# Changing a minibinder against a tick thioesterase domain-containing protein

The target is a thioesterase domain-containing protein from Ixodidae.

Target sequence: MERASRFIACVFQNLPYTQSFSHKVKLISWENNRALFELKVEKEHCNLNGVLHGGMASTLVDLYTATATAPAYETDKVFFSTELKMRFLAPAKLGETILLDARVLKAGKTLAYAEMDILDKATRRLLVQGTHTMFLSDKDQPSIEAR

Starting binder: SNPIDEYKTEVLRKIVKDLRDIVKEDGEDPDSEFYKKLLKIYDNGKDPKDFRKRLKKLEKALKKFDDAEVGSLIVKLLFINV

Backbone model:
Amino acid sequence: MERASRFIACVFQNLPYTQSFSHKVKLISWENNRALFELKVEKEHCNLNGVLHGGMASTLVDLYTATATAPAYETDKVFFSTELKMRFLAPAKLGETILLDARVLKAGKTLAYAEMDILDKATRRLLVQGTHTMFLSDKDQPSIEAR
Amino acid sequence: SNPIDEYKTEVLRKIVKDLRDIVKEDGEDPDSEFYKKLLKIYDNGKDPKDFRKRLKKLEKALKKFDDAEVGSLIVKLLFINV
């Protein structure tokens, strides 16, 4: 588990967009159709009021539900987001540790559906609920043959 | 070579280097077959036109060294374009 967490962090740290968080996200448990991660909320993740930025929460849902879904598909299947839906229910505050509980709802041939509950680790209070619909392709970019 | 291919090639080389460093920090023998495979993938990683093929070789190497599911996951992360 620890080495897997370090490898995931290593891969994402080499993608500049994720560098503020990916080395701080830890894989806690991983099984088919579900992965649990944790992150301590720090200033680079927050808005001015010390609350996890809505865009940061959206990025965590986007990336880590895709991570949880990847085992259901062959290695060379490419994931593209088609829909990301967020419900911001309560603030995740600076200094708190949040759980990223990613679940695969369905892994179809061309469409995958996943969700994430973002919880306060100490209280298990639901802070954010997100859903993520992903398109699976054999190509690096989806074909747009009909316009 | 175009900028996208150069970017992918640079990212792949850095990832392979960092994976080698993690394995080395964990005490893997630098003369082991696994470490030598990582070195070979790193050295050959400058050719952008075989990106998918090189990723499949990386997956095969990681699956034999670590938990097969973990090895497969690591390479699949590079296909996440979300």
């Amino acid at each position: 588990m620890e080495r897997a967490s370090r490898f995931i962090a290593c891969v994402f740290q080499n993608l500049p967009y994720t560098q503020s968080f990916s080395h701080k996200v830890k894989l806690i448990s991983w099984e088919n159709n579900r992965a649990l991660f944790e992150l301590k909320v720090e200033k680079e993740h927050c808005n001015l009021n010390g609350v996890l930025h809505g865009g940061m929460a959206s990025t965590l849902v986007d990336l880590y539900t895709a991570t949880a879904t990847a085992p259901a598909y062959e290695t060379d299947k490419v994931f593209f987001s088609t829909e990301l839906k967020m419900r911001f229910l309560a603030p995740a505050k600076l200094g708190e540790t949040i759980l990223l509980d990613a679940r695969v709802l369905k892994a179809g041939k061309t469409l995958a559906y996943a969700e994430m509950d973002i919880l306060d680790k100490a209280t298990r209070r639901l802070l954010v609920q997100g859903t993520h619909t992903m398109f699976l392709s054999d190509k690096d970019q989806p074909s747009i043959e009909a316009r | 070579s175009n900028p996208i291919d150069e970017y992918k090639t640079e990212v792949l080389r850095k990832i392979v280097k960092d994976l080698r460093d993690i394995v080395k920090e964990d005490g893997e023998d630098p003369d082991s077959e696994f470490y030598k495979k990582l070195l070979k993938i790193y050295d050959n990683g400058k050719d952008p036109k075989d990106f998918r093929k090189r990723l499949k070789k990386l997956e095969k190497a990681l699956k034999k060294f670590d938990d097969a599911e973990v090895g497969s996951l690591i390479v699949k992360l590079l296909f996440i374009n979300v």

All structures here are computer models, and every effect on binding is predicted from them rather than measured.

## Candidate 1: I15V, V70L and F79R

With I15V, V70L and F79R, the design is a better predicted binder than the starting sequence. In the binder's fourth helix, V70 touched only target A4, whereas the longer L70 also reaches R3 and F7. Further along, R79 keeps the backbone pairing with target F79 and adds a hydrogen bond to the T75 backbone and a salt bridge to D140. In the first helix, V15 meets target V11 and N14 just as isoleucine did.

Wider packing and the new charge pair could both contribute. All three changes enter the parent sequence, the best design so far, against which the next candidate is judged.

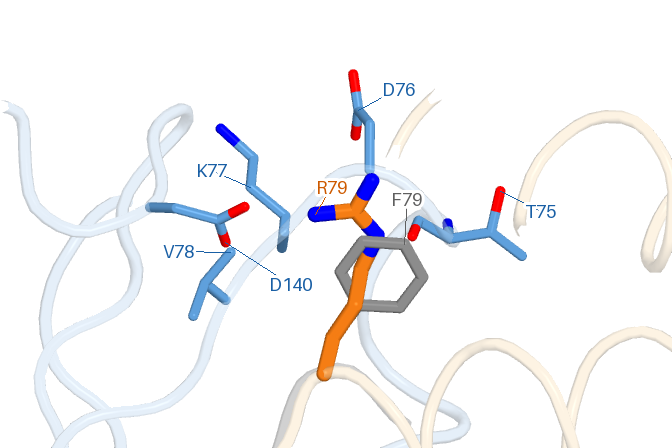
F79R beside target T75, D76, K77, V78 and D140, with the old side chain gray, the new one orange and the target's residues blue. The close-ups each come from a single predicted structure, whose polar contacts are dashed; the text follows the consensus of the predictions, so the two can differ.

## Candidate 2: I74V

I74V leaves predicted binding about the same. In the fourth helix, I74 lies against target F7 and V11, and the shorter valine retains only F7. The extra reach seems to matter little, and the parent sequence keeps isoleucine.

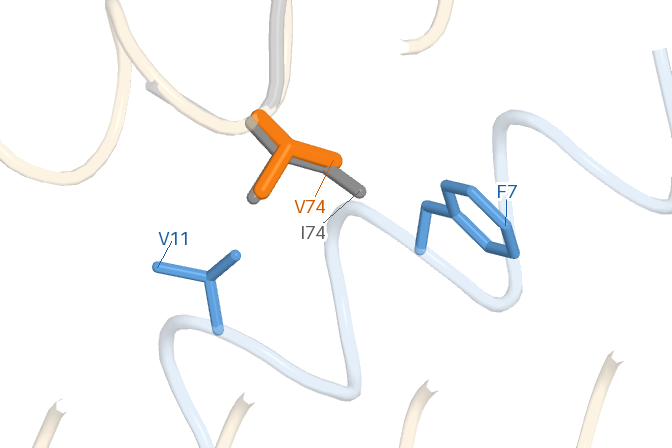
I74V with target F7 and V11.

## Candidate 3: R52Q, D66S and L73P

Together, R52Q, D66S and L73P are predicted to weaken binding sharply. Neutral Q52, in the third helix, gives up arginine's salt bridge to target D140 and its hydrogen bond to the D138 backbone. Loop residue D66 only grazed target R3, and serine has no lasting contact. P73 keeps target W30 but trades I8 for P71, while binder L70 slips off R3 and F7.

Proline lacks a backbone NH and may distort the fourth helix, though the lost charge pair is also a plausible cause. The changes are dropped.

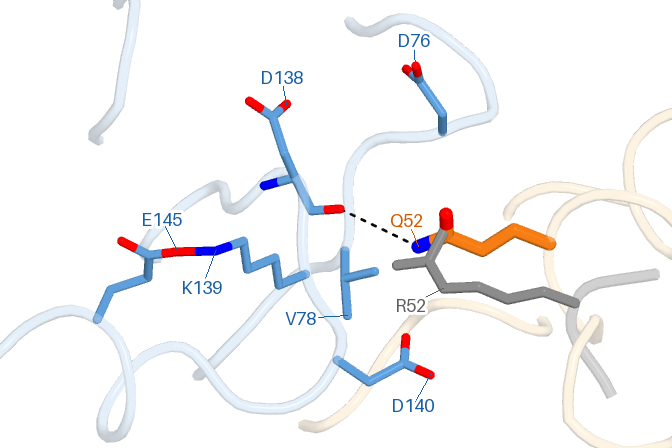
R52Q near target D76, D138, K139 and D140.

## Candidate 4: D26Y, V75L and K76A

The candidate carrying D26Y, V75L and K76A comes out far behind in the prediction. D26, in the first helix, forms salt bridges with target R3 and R6, and tyrosine can only rest against them. In the fourth helix, L75 still touches target T75. A76 keeps target A70 but loses lysine's contact with T75 and its hydrogen bond to the Y73 backbone. Binder R79 also parts from target D140.

Lost charge pairing and reduced packing may share the cost. The parent sequence stands.

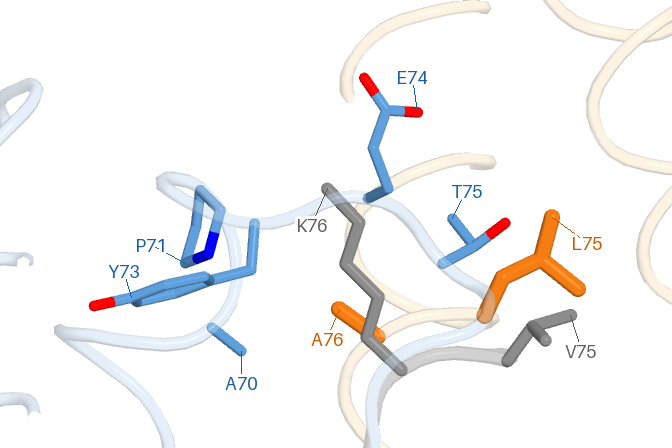
K76A and V75L with target A70, P71, Y73, E74 and T75.

## Candidate 5: S72K

On its own, S72K is expected to help. Serine at this fourth-helix position hardly reaches target T75, but lysine packs against it. Lysine's charge sits at the end of a long hydrocarbon chain, and that chain probably supplies the useful contact. K72 joins the parent sequence.

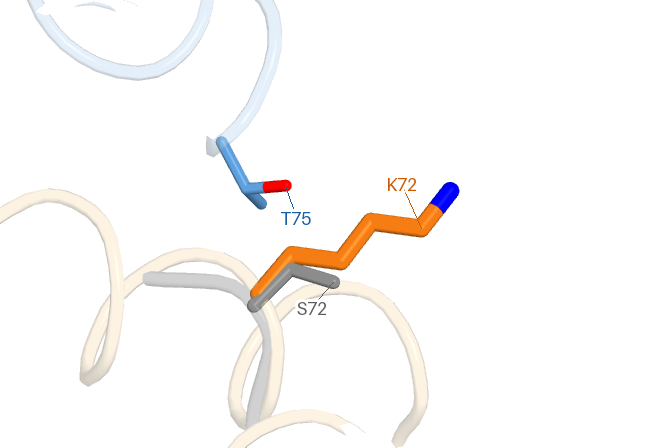
S72K beside target T75.

## Candidate 6: Y7F, L70M, L73F and L77I

Combining Y7F, L70M, L73F and L77I gives a much poorer predicted binder. The model cannot place it reliably on the target, so the new contacts are unknown. In the parent sequence, Y7 rests on target P16, L70 on R3, A4 and F7, L73 on I8 and W30, and L77 on I8, V11, F12 and T67.

Every replacement is hydrophobic, which suggests that shape matters too, although no one change can be blamed. None is kept.

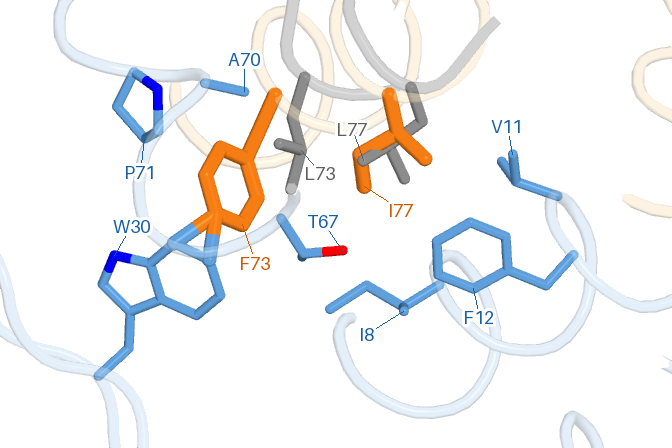
L77I and L73F with target I8, V11, F12, W30 and T67.

## Candidate 7: D21E

D21E makes no appreciable difference to the prediction. Neither acid at this first-helix position holds a contact with the target, and the charge is unchanged. D21 stays.

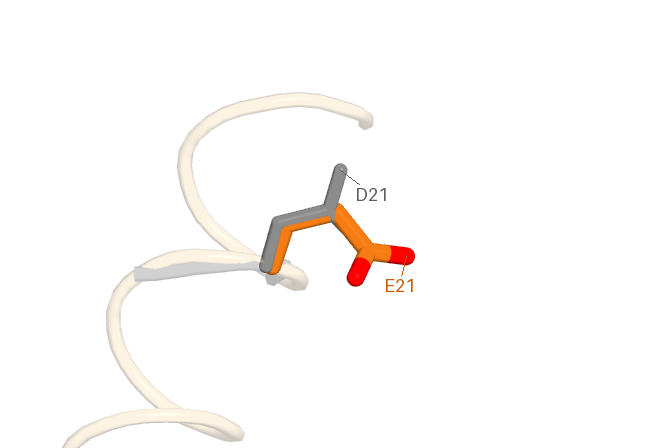
D21E, with no target residue close enough to be drawn.

## Candidate 8: L77F

The single change L77F is expected to hurt badly. Binder L77 nestles among target I8, V11, F12 and T67, and with phenylalanine there the model finds no dependable binding arrangement. A rigid ring is probably too bulky for a site that suits leucine. The parent sequence retains L77.

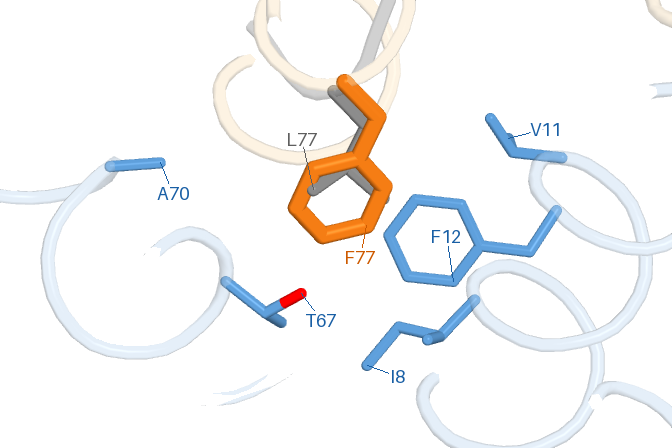
L77F among target I8, V11, F12, T67 and A70.

## Candidate 9: V75K, R79W and I80M

V75K, R79W and I80M put the design far behind in the prediction, with its position on the target uncertain. Previously, V75 touched target T75, and I80, just past the fourth helix, lay on target A66 and F79. Tryptophan at 79 cannot reproduce arginine's salt bridge to target D140, but that is only one possible cause among these changes. All are discarded.

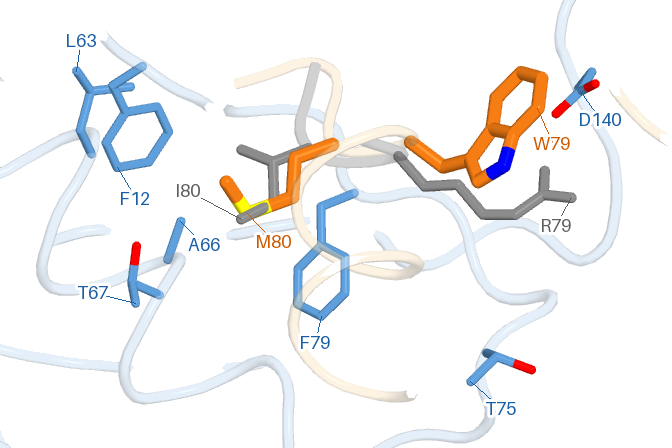
R79W and I80M with target A66, T75, F79 and D140.

## Candidate 10: D26S, R52W and L73F

Predicted binding weakens greatly with D26S, R52W and L73F. S26 loses the salt bridges to target R3 and R6, and W52 replaces the one to D140 with a hydrogen bond. F73 touches more of the target than leucine did, adding T67, A70 and P71 to I8 and W30.

That wider footprint may fail to repay the lost charge pairs, or the ring may itself fit poorly. The parent sequence is unchanged.

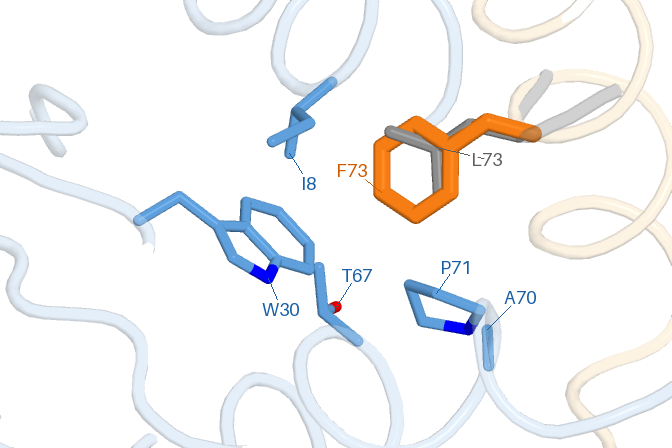
L73F with target I8, W30, T67, A70 and P71.

## Candidate 11: R52I, L70M, I74F and L78K

The set R52I, L70M, I74F and L78K yields a far poorer predicted binder, with no trustworthy placement on the target. Isoleucine cannot replace R52's salt bridge to target D140. L70 and I74 both lay against target F7, where new shapes could disturb the fit, and K78 puts a charge where leucine met nonpolar target V11. These possibilities cannot be separated, and the set is dropped.

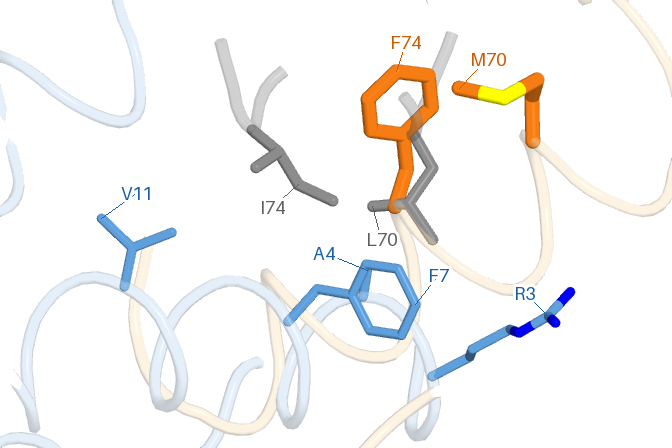
L70M and I74F, with the variant laid onto the earlier design's pose, near target R3, A4, F7 and V11.

## Candidate 12: D18S

D18S alone is predicted to weaken binding. Both aspartate and serine hydrogen-bond to target N14 from the first helix, so the contacts do not explain the decline. D18 remains.

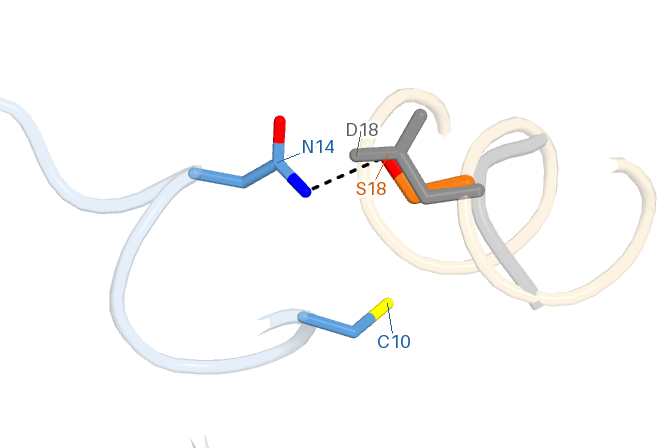
D18S with target C10 and N14.

## Candidate 13: I22M, L39K, V75I and K76L

The design with I22M, L39K, V75I and K76L comes out ahead in the prediction. M22 covers target R6, F7 and C10 as isoleucine did, and position 39, in the second helix, stays off the interface. I75 keeps target T75. L76 packs on target A70 and T75 without lysine's hydrogen bond to Y73. Elsewhere, binder V23 meets target F7 and K72 pairs with E74, although R79 now lies near the like-charged K139.

The hydrogen bond from position 76 thus appears dispensable, and a sizeable nonpolar side chain may suit that spot. No change can take sole credit, and all four enter the parent sequence.

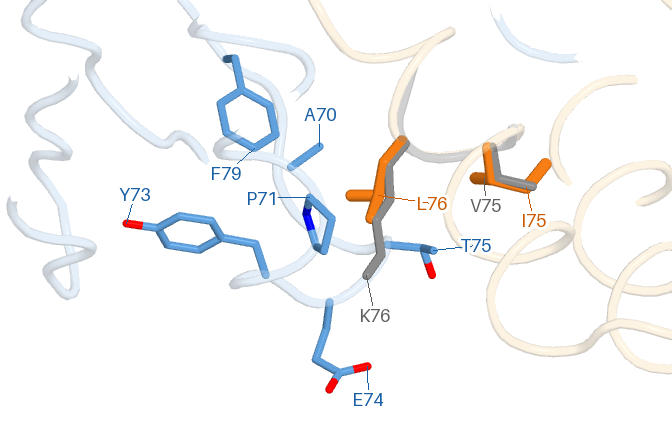
K76L and V75I with target A70, Y73, E74 and T75.

## Candidate 14: F34Y

F34Y is expected to hurt considerably. Neither ring at this second-helix position has a steady target contact, yet the interface shifts. Binder M22 leaves target C10, V23 leaves F7 and F65 leaves R3, while new contacts include E25 pairing with target R6. The added hydroxyl may upset the binder's own packing, an indirect effect the contacts cannot confirm. F34 is retained.

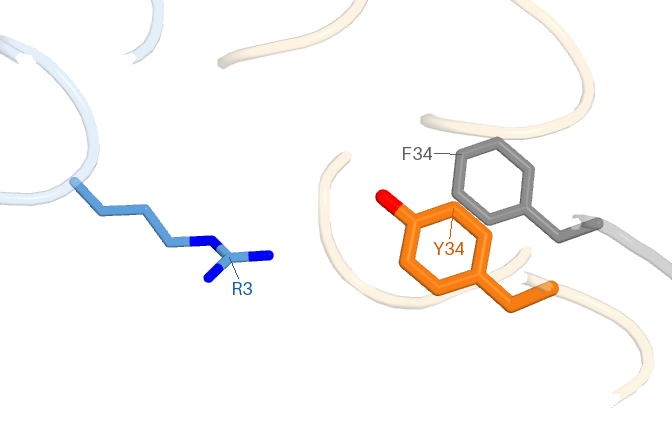
F34Y with target R3.

## Candidate 15: D18S, D21E and N44E

With D18S, D21E and N44E, predicted binding is essentially level with the parent sequence. S18 keeps the hydrogen bond to target N14 but loses aspartate's contact with C10. Positions 21 and 44 do not engage the target before or after. The earlier cost of D18S may therefore depend on the rest of the sequence. Nothing is carried forward.

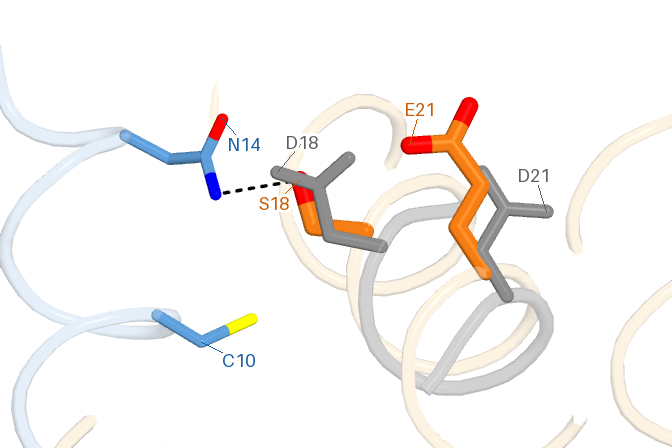
D18S and D21E with target C10 and N14.

## Candidate 16: K14I, E25S, D66E and N81L

A much poorer predicted binder results from K14I, E25S, D66E and N81L. I14 only brushes target N14, where lysine packed, and position 25 remains marginal to R6. E66 keeps the salt bridge to target R3 and adds packing on R3 and F7.

The largest shift is in the binder's tail. N81 lay on target V78 and F80 and paired its backbone with F79, whereas L81 sits against V11 and L15. Leaving that strand is a plausible cause of the decline, and the parent sequence stands.

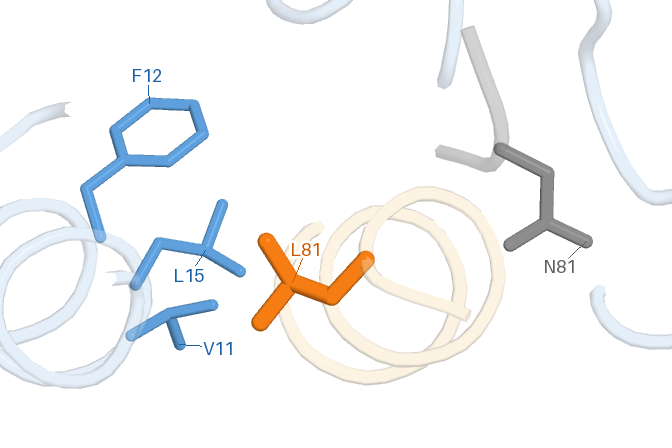
N81L, with the old binder laid onto the new pose, near target V11, F12 and L15.

## Candidate 17: D18S, A68G and I74V

D18S, A68G and I74V come out behind in the prediction. S18 preserves the contacts with target C10 and N14, V74 touches V11 as well as F7, and position 68 has no steady partner. Elsewhere, binder D26 loses its salt bridge to target R3 and V23 leaves F7, though E25 pairs with R6. Glycine may loosen the fourth helix, but serine at 18 could also contribute. The changes are not adopted.

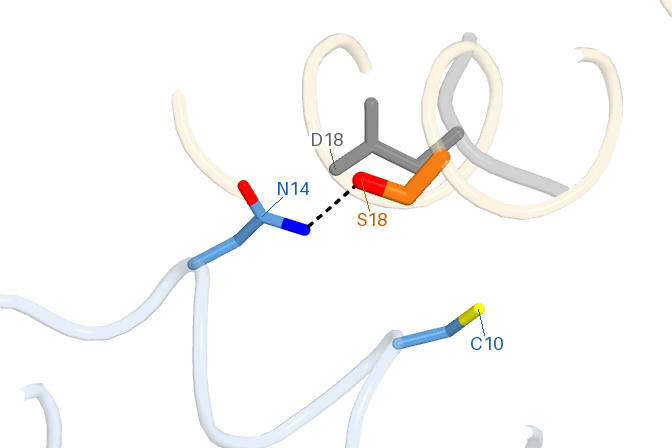
D18S beside target C10 and N14.

## Candidate 18: L77Y

L77Y is predicted to weaken binding severely. Tyrosine keeps target V11 and F12 but loses leucine's contacts with I8 and T67. Binder L78 also leaves target V11, and K72 separates from E74. As with phenylalanine, the ring seems too large for this site, so L77 stays.

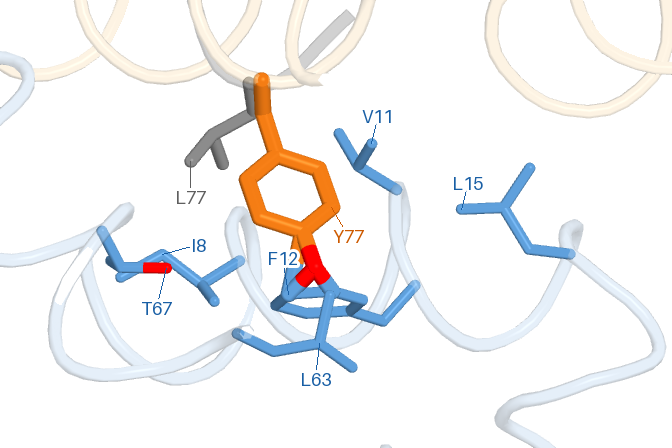
L77Y among target I8, V11, F12 and T67.

## The resulting design

Candidate 13 is the best overall, a far better predicted binder than the start, with a confidently modelled interface. It carries I15V, I22M, L39K, V70L, S72K, V75I, K76L and F79R.

Final binder: SNPIDEYKTEVLRKVVKDLRDMVKEDGEDPDSEFYKKLKKIYDNGKDPKDFRKRLKKLEKALKKFDDAELGKLIILLLRINV

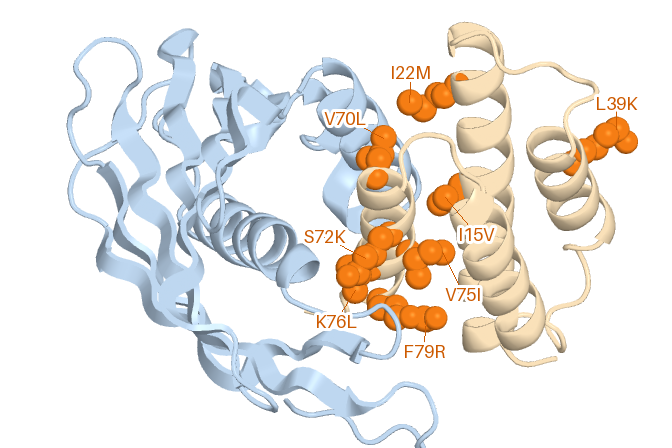
The whole final complex, with the target pale blue, the binder pale orange and the side chains that differ from the start as orange spheres.

## What this target wants from a binder

The predictions favor aliphatic side chains along the binder's fourth helix. L70, L73, I74, L77 and L78 cover target F7, I8, V11, F12, W30 and T67, while I75 and L76 meet T75. Leucine at 77 is the clearest preference, as either aromatic replacement alone is very costly. Position 74 can tolerate valine, and position 72 favors lysine over serine near target T75 and E74.

Polar partners frame this patch. The favored design sets the acids D26 and D66 against target R3, with D26 also reaching R6, and D18 against N14. Binder residues 79 to 82 follow the target strand around F79, held by backbone hydrogen bonds from R79 and N81. Arginine at 52 is prudent to keep, although its replacements always came with other changes and it has no steady contact in the final model.

The predictions argue against rings at 77 and tyrosine at 34, even though 34 lies off the interface. More tentatively, they discourage removing the acid at 18 or 26, putting proline or glycine in the fourth helix, and drawing the tail away from the target's strand.